A binder for the quinol monooxygenase YgiN, from Actinomycetota, faces a mixed chemical problem. The site puts greasy side chains, which favor burial, close to charged ones, which need water or a polar partner. Here a nanobody is edited to fit that surface. All structures and binding effects below are model predictions, and none is an experimental measurement.

The target sequence: MHVMIRSKVGAEHVERSLELLREVYAELDRVRPERLRYASYQLDDKVTFVAFAEMDGPEVLRPLEAFQRYRAALDEFCEDPPELTMLDEVGSYGFR

The starting nanobody, numbered sequentially rather than by an antibody scheme: EVQLVESGGGLVQAGGSLGLSCSASGLSVSDNDMGWYRQAPGKQREFVARILYNGTTYYADTVKGRFTISRDNAKNTVYLQMNSLKPEDTAVYYCSSSLLGVPHYWGQGTLVTVSS

This is the structural model for those sequences.
């Protein structure tokens, strides 16, 4: 499956959101889950974050403690719930 | 194919209790992160409670100690027990199923009115 996740946090939560995201990527570097591609981007407005994930299913990310902490924090940091969009891949270049 | 059907909403006096149910079909509540959100008139939909696939629970600060989320895997049903209700708890309550911690499927909602 391919998904895009969009989250908009309050300006006062931006730095903490970045810290939690860095912990997610540190955990990924240790665990090295198979068949996962995951990338996160901060938009120019500084408060909007977009992530792209390619995986067989959500069970790849679910057991990761740092991922769960980041998601729990977003319940507080986002005024509106994050949005998930299912994607059909049309093509890719340079992502592997 | 995925359907979430809430029930149990109604009118209750402040200080009272009310239990909500969410029957799921097309997915298993034991294998998914399930949650409750609410939307008061003129306001945005806000997080209330979540139960993860592994049984871990999270609550909004405004409901901690008063609300309890639970599930019955055999009945494929999620519950929200609401105690010590306040007028500000008045809202339409939505059951949700999350994908990657993000709400993806929604029920139709059930109205809870708390009178003072």
């Amino acid at each position: 499956m391919h998904v895009m996740i969009r989250s908009k946090v309050g300006a006062e939560h931006v730095e903490r959101s970045l810290e939690l995201l860095r912990e997610v990527y540190a955990e990924l570097d240790r665990v090295r889950p198979e068949r996962l591609r995951y990338a996160s981007y901060q938009l120019d407005d500084k408060v909007t974050f977009v992530a792209f994930a390619e995986m067989d299913g959500p069970e790849v990310l679910r057991p990761l403690e740092a991922f769960q902490r980041y998601r729990a924090a977003l319940d507080e940091f986002c005024e509106d719930p994050p949005e998930l969009t299912m994607l059909d891949e049309v093509g890719s270049y340079g992502f592997r | 194919e995925v359907q979430l059907v809430e029930s149990g909403g109604g009118l209750v006096q402040a200080g009272g209790s009310l239990g909500l149910s969410c029957s799921a079909s097309g997915l298993s509540v034991s294998d998914n992160d399930m949650g409750w959100y609410r939307q008061a008139p003129g306001k945005q939909r806000e997080f209330v409670a979540r139960i993860l696939y592994n049984g871990t629970t999270y609550y909004a600060d405004t409901v901690k100690g008063r609300f309890t989320i639970s599930r019955d895997n055999a009945k494929n049903t999620v519950y929200l027990q609401m105690n010590s209700l306040k007028p500000e708890d008045t809202a339409v309550y939505y059951c949700s199923s999350s994908l990657l911690g993000v709400p993806h499927y929604w029920g139709q909602g059930t109205l809870v009115t708390v009178s003072s």

At the start, the binder's CDR3 loop lays L99, L100 and V102 against a hydrophobic patch that includes target I5, M55, P58, L61 and L84. In CDR2, binder R50 forms a salt bridge with target D75, and Y53 leans on target R62. Each variant is made from, and compared with, the best design so far, called the working design.

Q: What happens with L52→T in CDR2, plus G101→R and V102→I in CDR3?

A: Predicted affinity is lower, and the starting design stays. Binder L52 only grazes target Q68, but G101 makes a backbone hydrogen bond to target R71, and V102 nestles among target I5, R71 and P82 through L84. An arginine at 101 could crowd the loop and repel R71. The variant cannot be placed reliably, however, and no edit is tested alone.

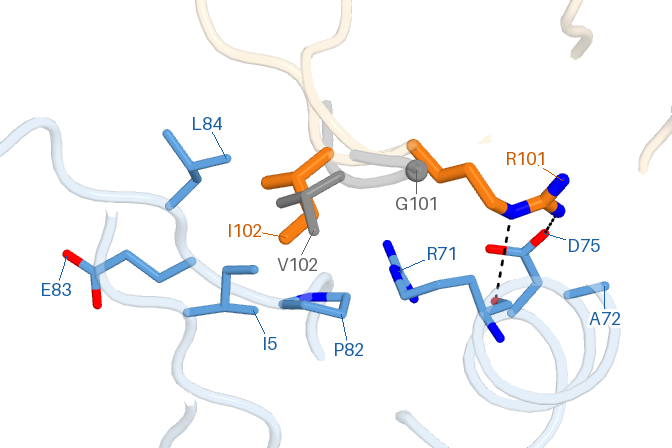
Binder V102→I and G101→R near target I5, R71, D75 and L84, with old side chains in gray, new ones in orange and target residues in blue. These views use one predicted model apiece and draw its polar contacts as dashes; the description keeps to bonds found in a majority of the models.

Q: How does N32→S in CDR1 fare?

A: Predicted affinity is essentially unchanged, and the edit is not kept. Asparagine and serine both just brush target R62, so this position seems to ask little of a small polar side chain.

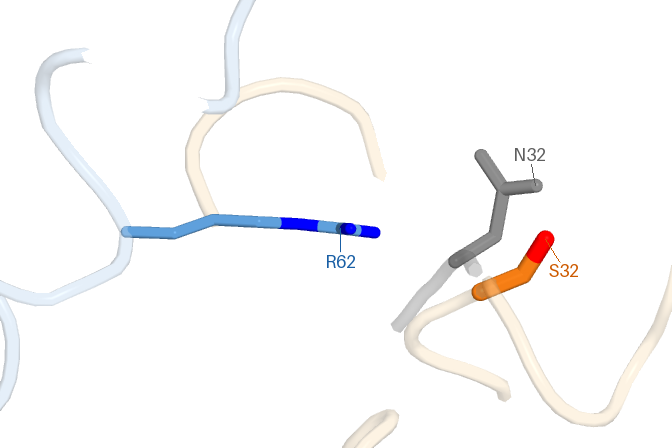
Binder N32→S beside target R62.

Q: What about L100→D in CDR3?

A: This edit is predicted to destabilize the complex and is dropped. The leucine sits against target I5, M55, P58, L61 and L84. No dependable pose emerges for the aspartate, but burying a carboxylate among those residues would probably strip away its water without supplying a partner.

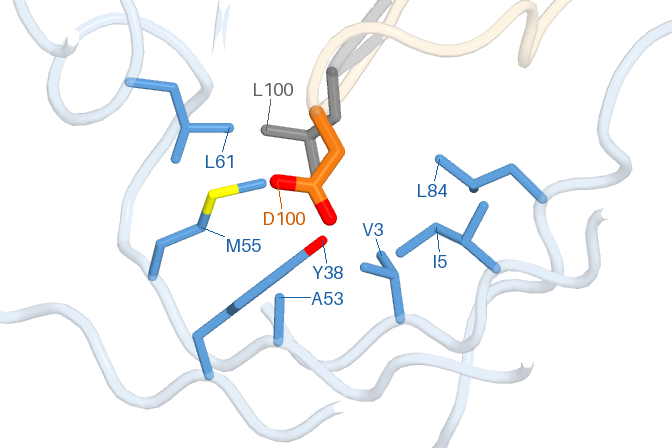
Binder L100→D with target I5, M55, L61 and L84.

Q: How does the complex respond to R50→D, L99→W and V102→I?

A: The result is a predicted loss, so the starting design remains. Binder R50 pairs with target D75, and aspartate would turn that attraction into repulsion, even while removing a like charge near target R71. Tryptophan also adds much bulk where L99 meets target P58 and L84. Either could matter, but the binding mode is too uncertain to say.

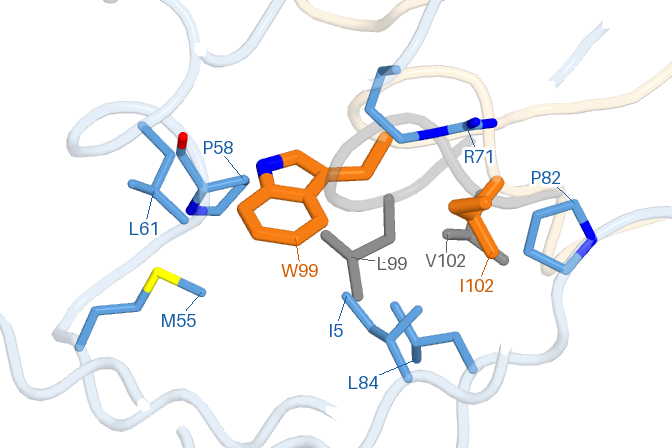
Binder V102→I and L99→W, laid onto the earlier design's pose, near target I5, P58, R71 and L84.

Q: What comes of L52→M and Y53→V in CDR2 with L100→P in CDR3?

A: Predicted affinity is lower, and the variant is set aside. Valine has less surface than tyrosine to offer target R62, while proline constrains the backbone where leucine reaches into the hydrophobic patch. These are only possible causes, since the three-edit variant has no trustworthy pose.

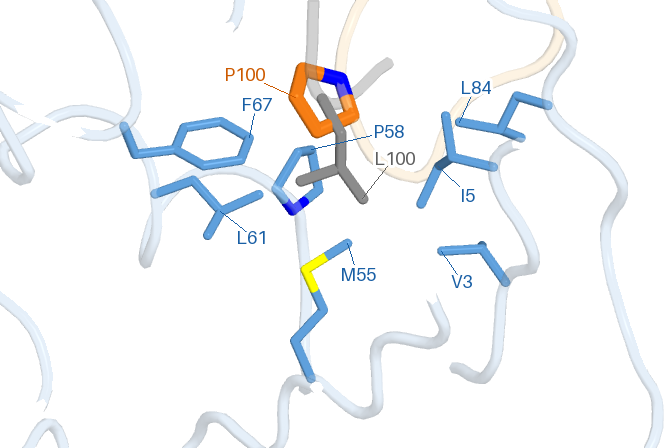
Binder L100→P among target I5, M55, P58, L61 and F67.

Q: And Y58→R in CDR2, with L100→N and H104→Q in CDR3?

A: Together they bring a large predicted gain, and all three enter the working design. Binder N100 gives up leucine's contacts with target I5, M55 and L84, but keeps P58 and L61, reaches F67 and hydrogen bonds to the P58 backbone. A neutral amide with a partner is plausibly easier to bury than a carboxylate.

Binder Q104 settles against target L84, which histidine only skimmed, and R58 touches target A72 as tyrosine did. Binder R50 no longer sits close to the like charge of target R71, though G101 loses its hydrogen bond to that residue and V102 leaves target E83. The credit belongs to the set.

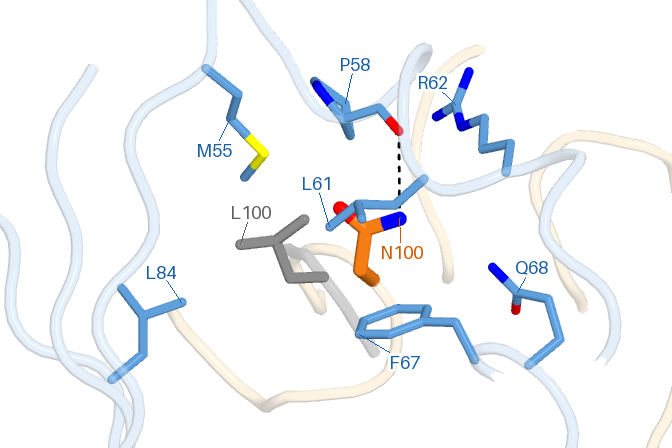
Binder L100→N near target P58, L61, R62 and F67.

Q: What follows from S28→T in CDR1, with L99→D and Q104→Y in CDR3?

A: Predicted affinity is much lower, and none is kept. Binder S28 has no lasting contact with the target, whereas L99 and Q104 both rest on target L84. A charge and a large ring may suit that spot poorly, although the variant's placement is unreliable.

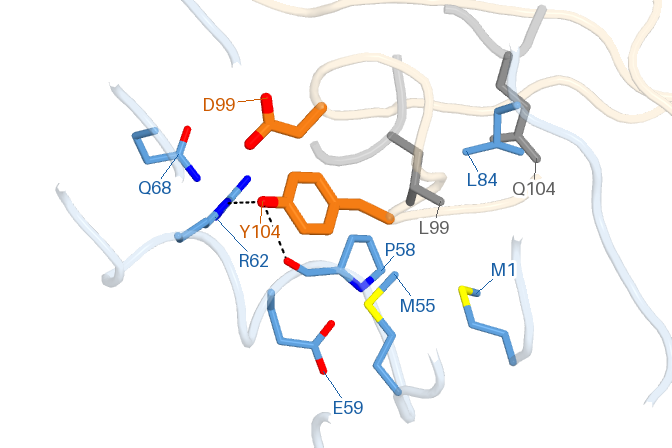
Binder L99→D and Q104→Y near target M55, P58 and L84.

Q: What does L99→Y do alone?

A: It is predicted to destabilize the complex strongly and is rejected. Leucine fits against target P58 and L84, and with tyrosine no convincing pose is found. The rigid ring and its hydroxyl may be hard to accommodate there.

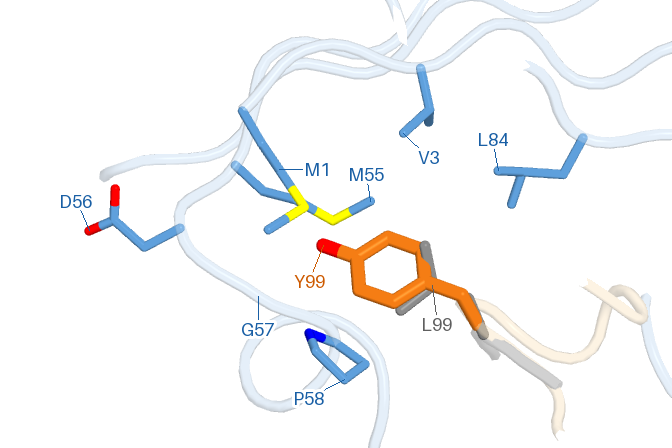
Binder L99→Y near target M55, G57, P58 and L84.

Q: How about N54→D in CDR2?

A: Predicted affinity is higher, and D54 joins the working design. Neither side chain keeps a contact with the target. Elsewhere, binder D61 is no longer close to target E76, which may ease repulsion between the two acids, but the local contacts do not explain the result.

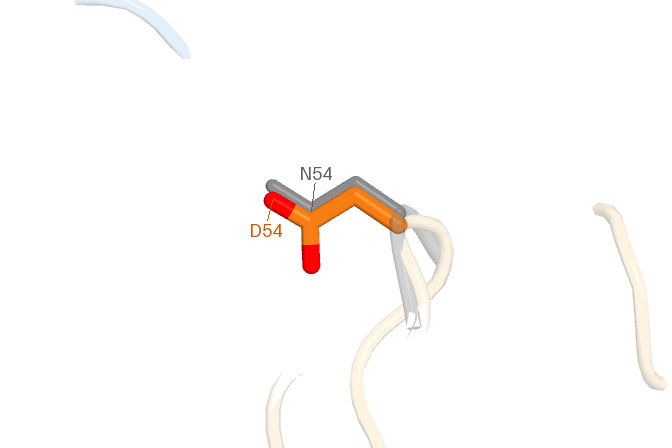
Binder N54→D, with no target residue close enough to be drawn.

Q: What is the effect of Y53→W in CDR2, plus L99→I and V102→M in CDR3?

A: The trio is predicted to stabilize the complex and is carried forward. Binder M102 keeps valine's contacts with target I5, R71, P82 and L84 and extends to F67 and L74, as a longer, flexible side chain can. Binder W53 offers target R62 a broader ring, while I99 holds target L84 and lets go of P58.

Next door, binder P103 now rests on target P82 and forms a backbone-to-backbone hydrogen bond with L84, a strand residue. Binder R50 is again near target R71. A better-seated CDR3 is a reasonable explanation, though no single edit can claim the effect.

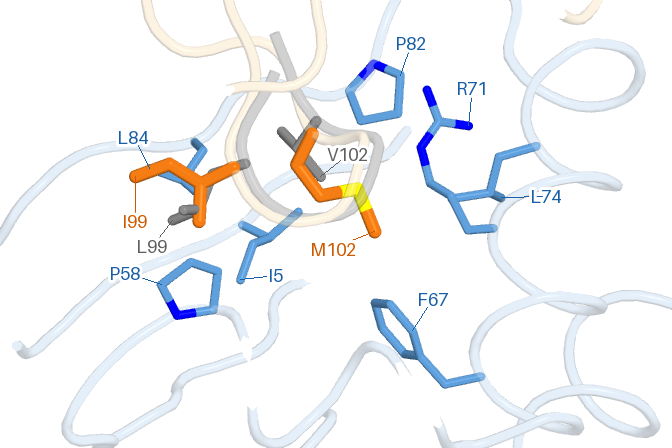
Binder V102→M and L99→I with target I5, F67, L74, P82 and L84.

Q: What happens with I99→F?

A: It produces a large predicted loss, so isoleucine stays. The ring touches more of the target, adding M1, M55, G57 and P58 to L84. Meanwhile, binder M102 loses target F67 and R71, binder P103 loses its hydrogen bond, and binder R58 comes near the like charge of target R71. The ring appears to win its contacts by displacing the rest of the loop, which may also be tyrosine's problem here.

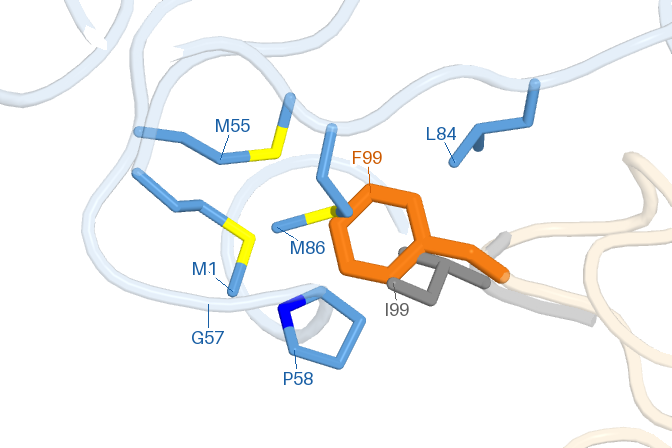
Binder I99→F with target M1, M55, G57, P58 and L84.

Q: How does P103→D in CDR3 turn out?

A: Predicted affinity is far lower, and the edit is discarded. Aspartate touches target P81 instead of P82, and the backbone bond to L84 disappears. Binder I99 regains target P58, but M102 slips off target L74, Q104 off target L84 and framework Q44 off target D80. Proline's ring may be holding the loop in shape.

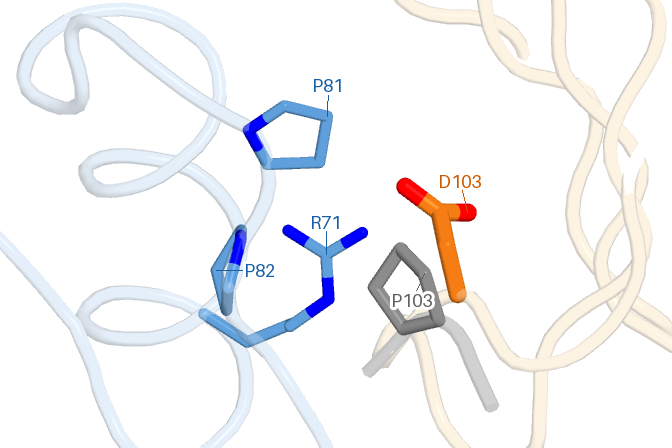
Binder P103→D near target R71, P81 and P82.

Q: And P103→L at the same position?

A: This too is a large predicted loss, and proline remains. With no credible pose, the fate of the contacts with target P82 and L84 is unknown. Since a charged and a greasy replacement both fare badly, proline's backbone geometry probably matters more than hydrophobicity alone.

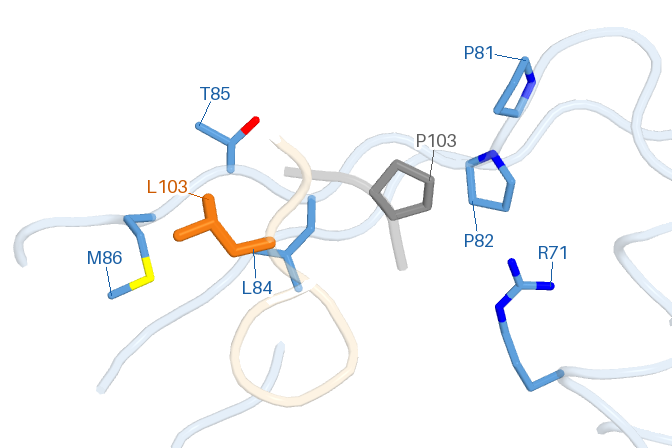
Binder P103→L, laid onto the earlier design's pose, near target P81, P82 and L84.

Q: What do R50→K, W53→F and I99→L do together?

A: They are predicted to destabilize the complex severely and are not adopted. Each preserves the chemical class but alters the shape facing target D75, R62 and L84, respectively. The pose is uncertain, so the cause is unresolved, and leucine at 99 was tolerated in earlier working designs.

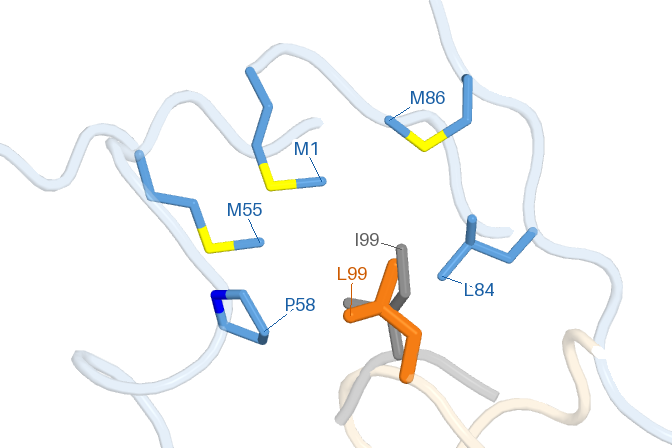
Binder I99→L near target M55, P58 and L84.

Q: What if R50→K comes with I99→E and N100→T?

A: Predicted affinity is much lower, leaving the working design as it is. Binder K50 keeps the salt bridge to target D75, and binder D33 gains one with target R71. However, binder E99 trades target L84 for P58, and T100 touches L84 while giving up asparagine's hydrogen bond and its contacts with target P58, L61 and F67. Binder M102 loses F67, and P103 loses both P82 and its backbone bond. The extra ion pair apparently cannot pay for a disrupted CDR3.

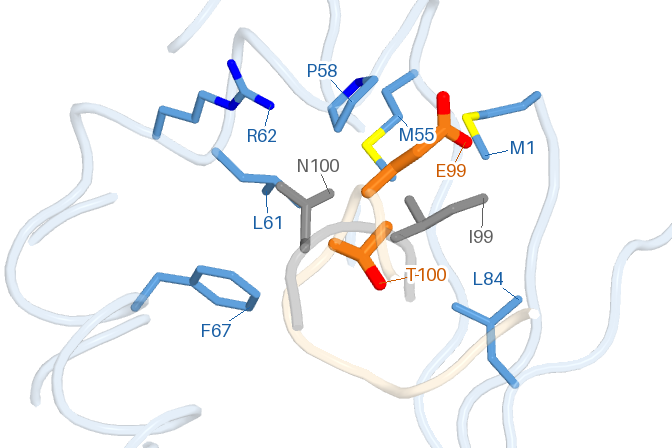
Binder N100→T and I99→E near target P58, L61, F67 and L84.

Q: What about N100→L, restoring the starting residue?

A: Predicted affinity is about the same, and N100 is retained. Leucine meets the same target P58, L61 and F67 without the hydrogen bond. Binder I99 picks up target P58, while M102 loses target F67 and binder D31 loses its backbone bond to target R62. The tie suggests that the earlier large predicted gain owed something to Y58→R or H104→Q, though the surroundings have since changed.

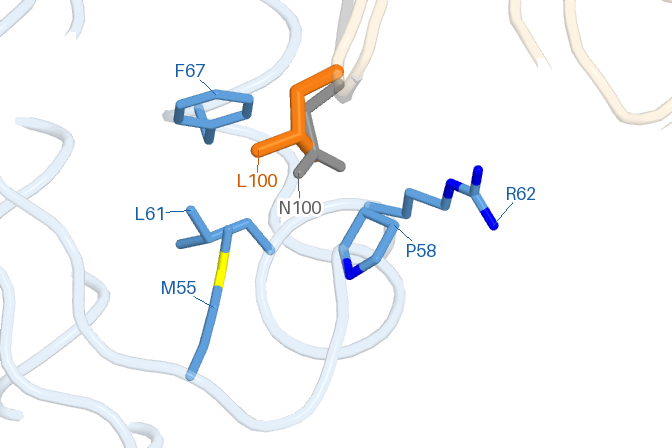
Binder N100→L with target P58, L61, R62 and F67.

The best design overall carries Y53→W, N54→D, Y58→R, L99→I, L100→N, V102→M and H104→Q. Its predicted affinity is far higher than that of the start, and its interface is modelled with confidence.

The final sequence: EVQLVESGGGLVQAGGSLGLSCSASGLSVSDNDMGWYRQAPGKQREFVARILWDGTTRYADTVKGRFTISRDNAKNTVYLQMNSLKPEDTAVYYCSSSINGMPQYWGQGTLVTVSS

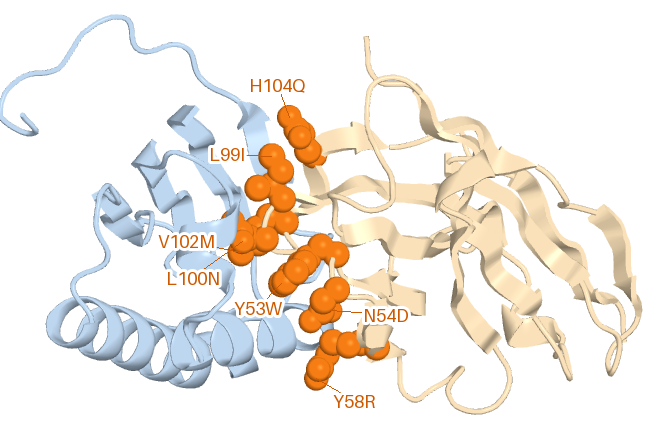
The whole final complex, with the target in pale blue, the binder in pale orange and side chains that differ from the start as orange spheres.

For this target, the predictions favor a CDR3 that fits the hydrophobic patch and bonds to the neighboring strand. Binder position 99 suits isoleucine or leucine against target L84. Position 100 takes asparagine or leucine beside target P58, L61 and F67, and the G101 backbone bonds to target R71 in the final model. Proline at 103, which pairs with the L84 backbone, is strongly preferred over both replacements tried. Methionine at 102, reaching target F67 and L74, and glutamine at 104 belong to favored combinations but are not tested alone.

Around that core, the favored design keeps a positive charge at 50 for target D75, a broad aromatic at 53 for target R62, and framework Y37, R45 and W106 against target P81. Aspartate at 54 is favored without touching the target. The predictions argue against aromatic rings at 99, aspartate at 100, probably acids at 99 as well, and any new contact that comes at the cost of unseating the loop.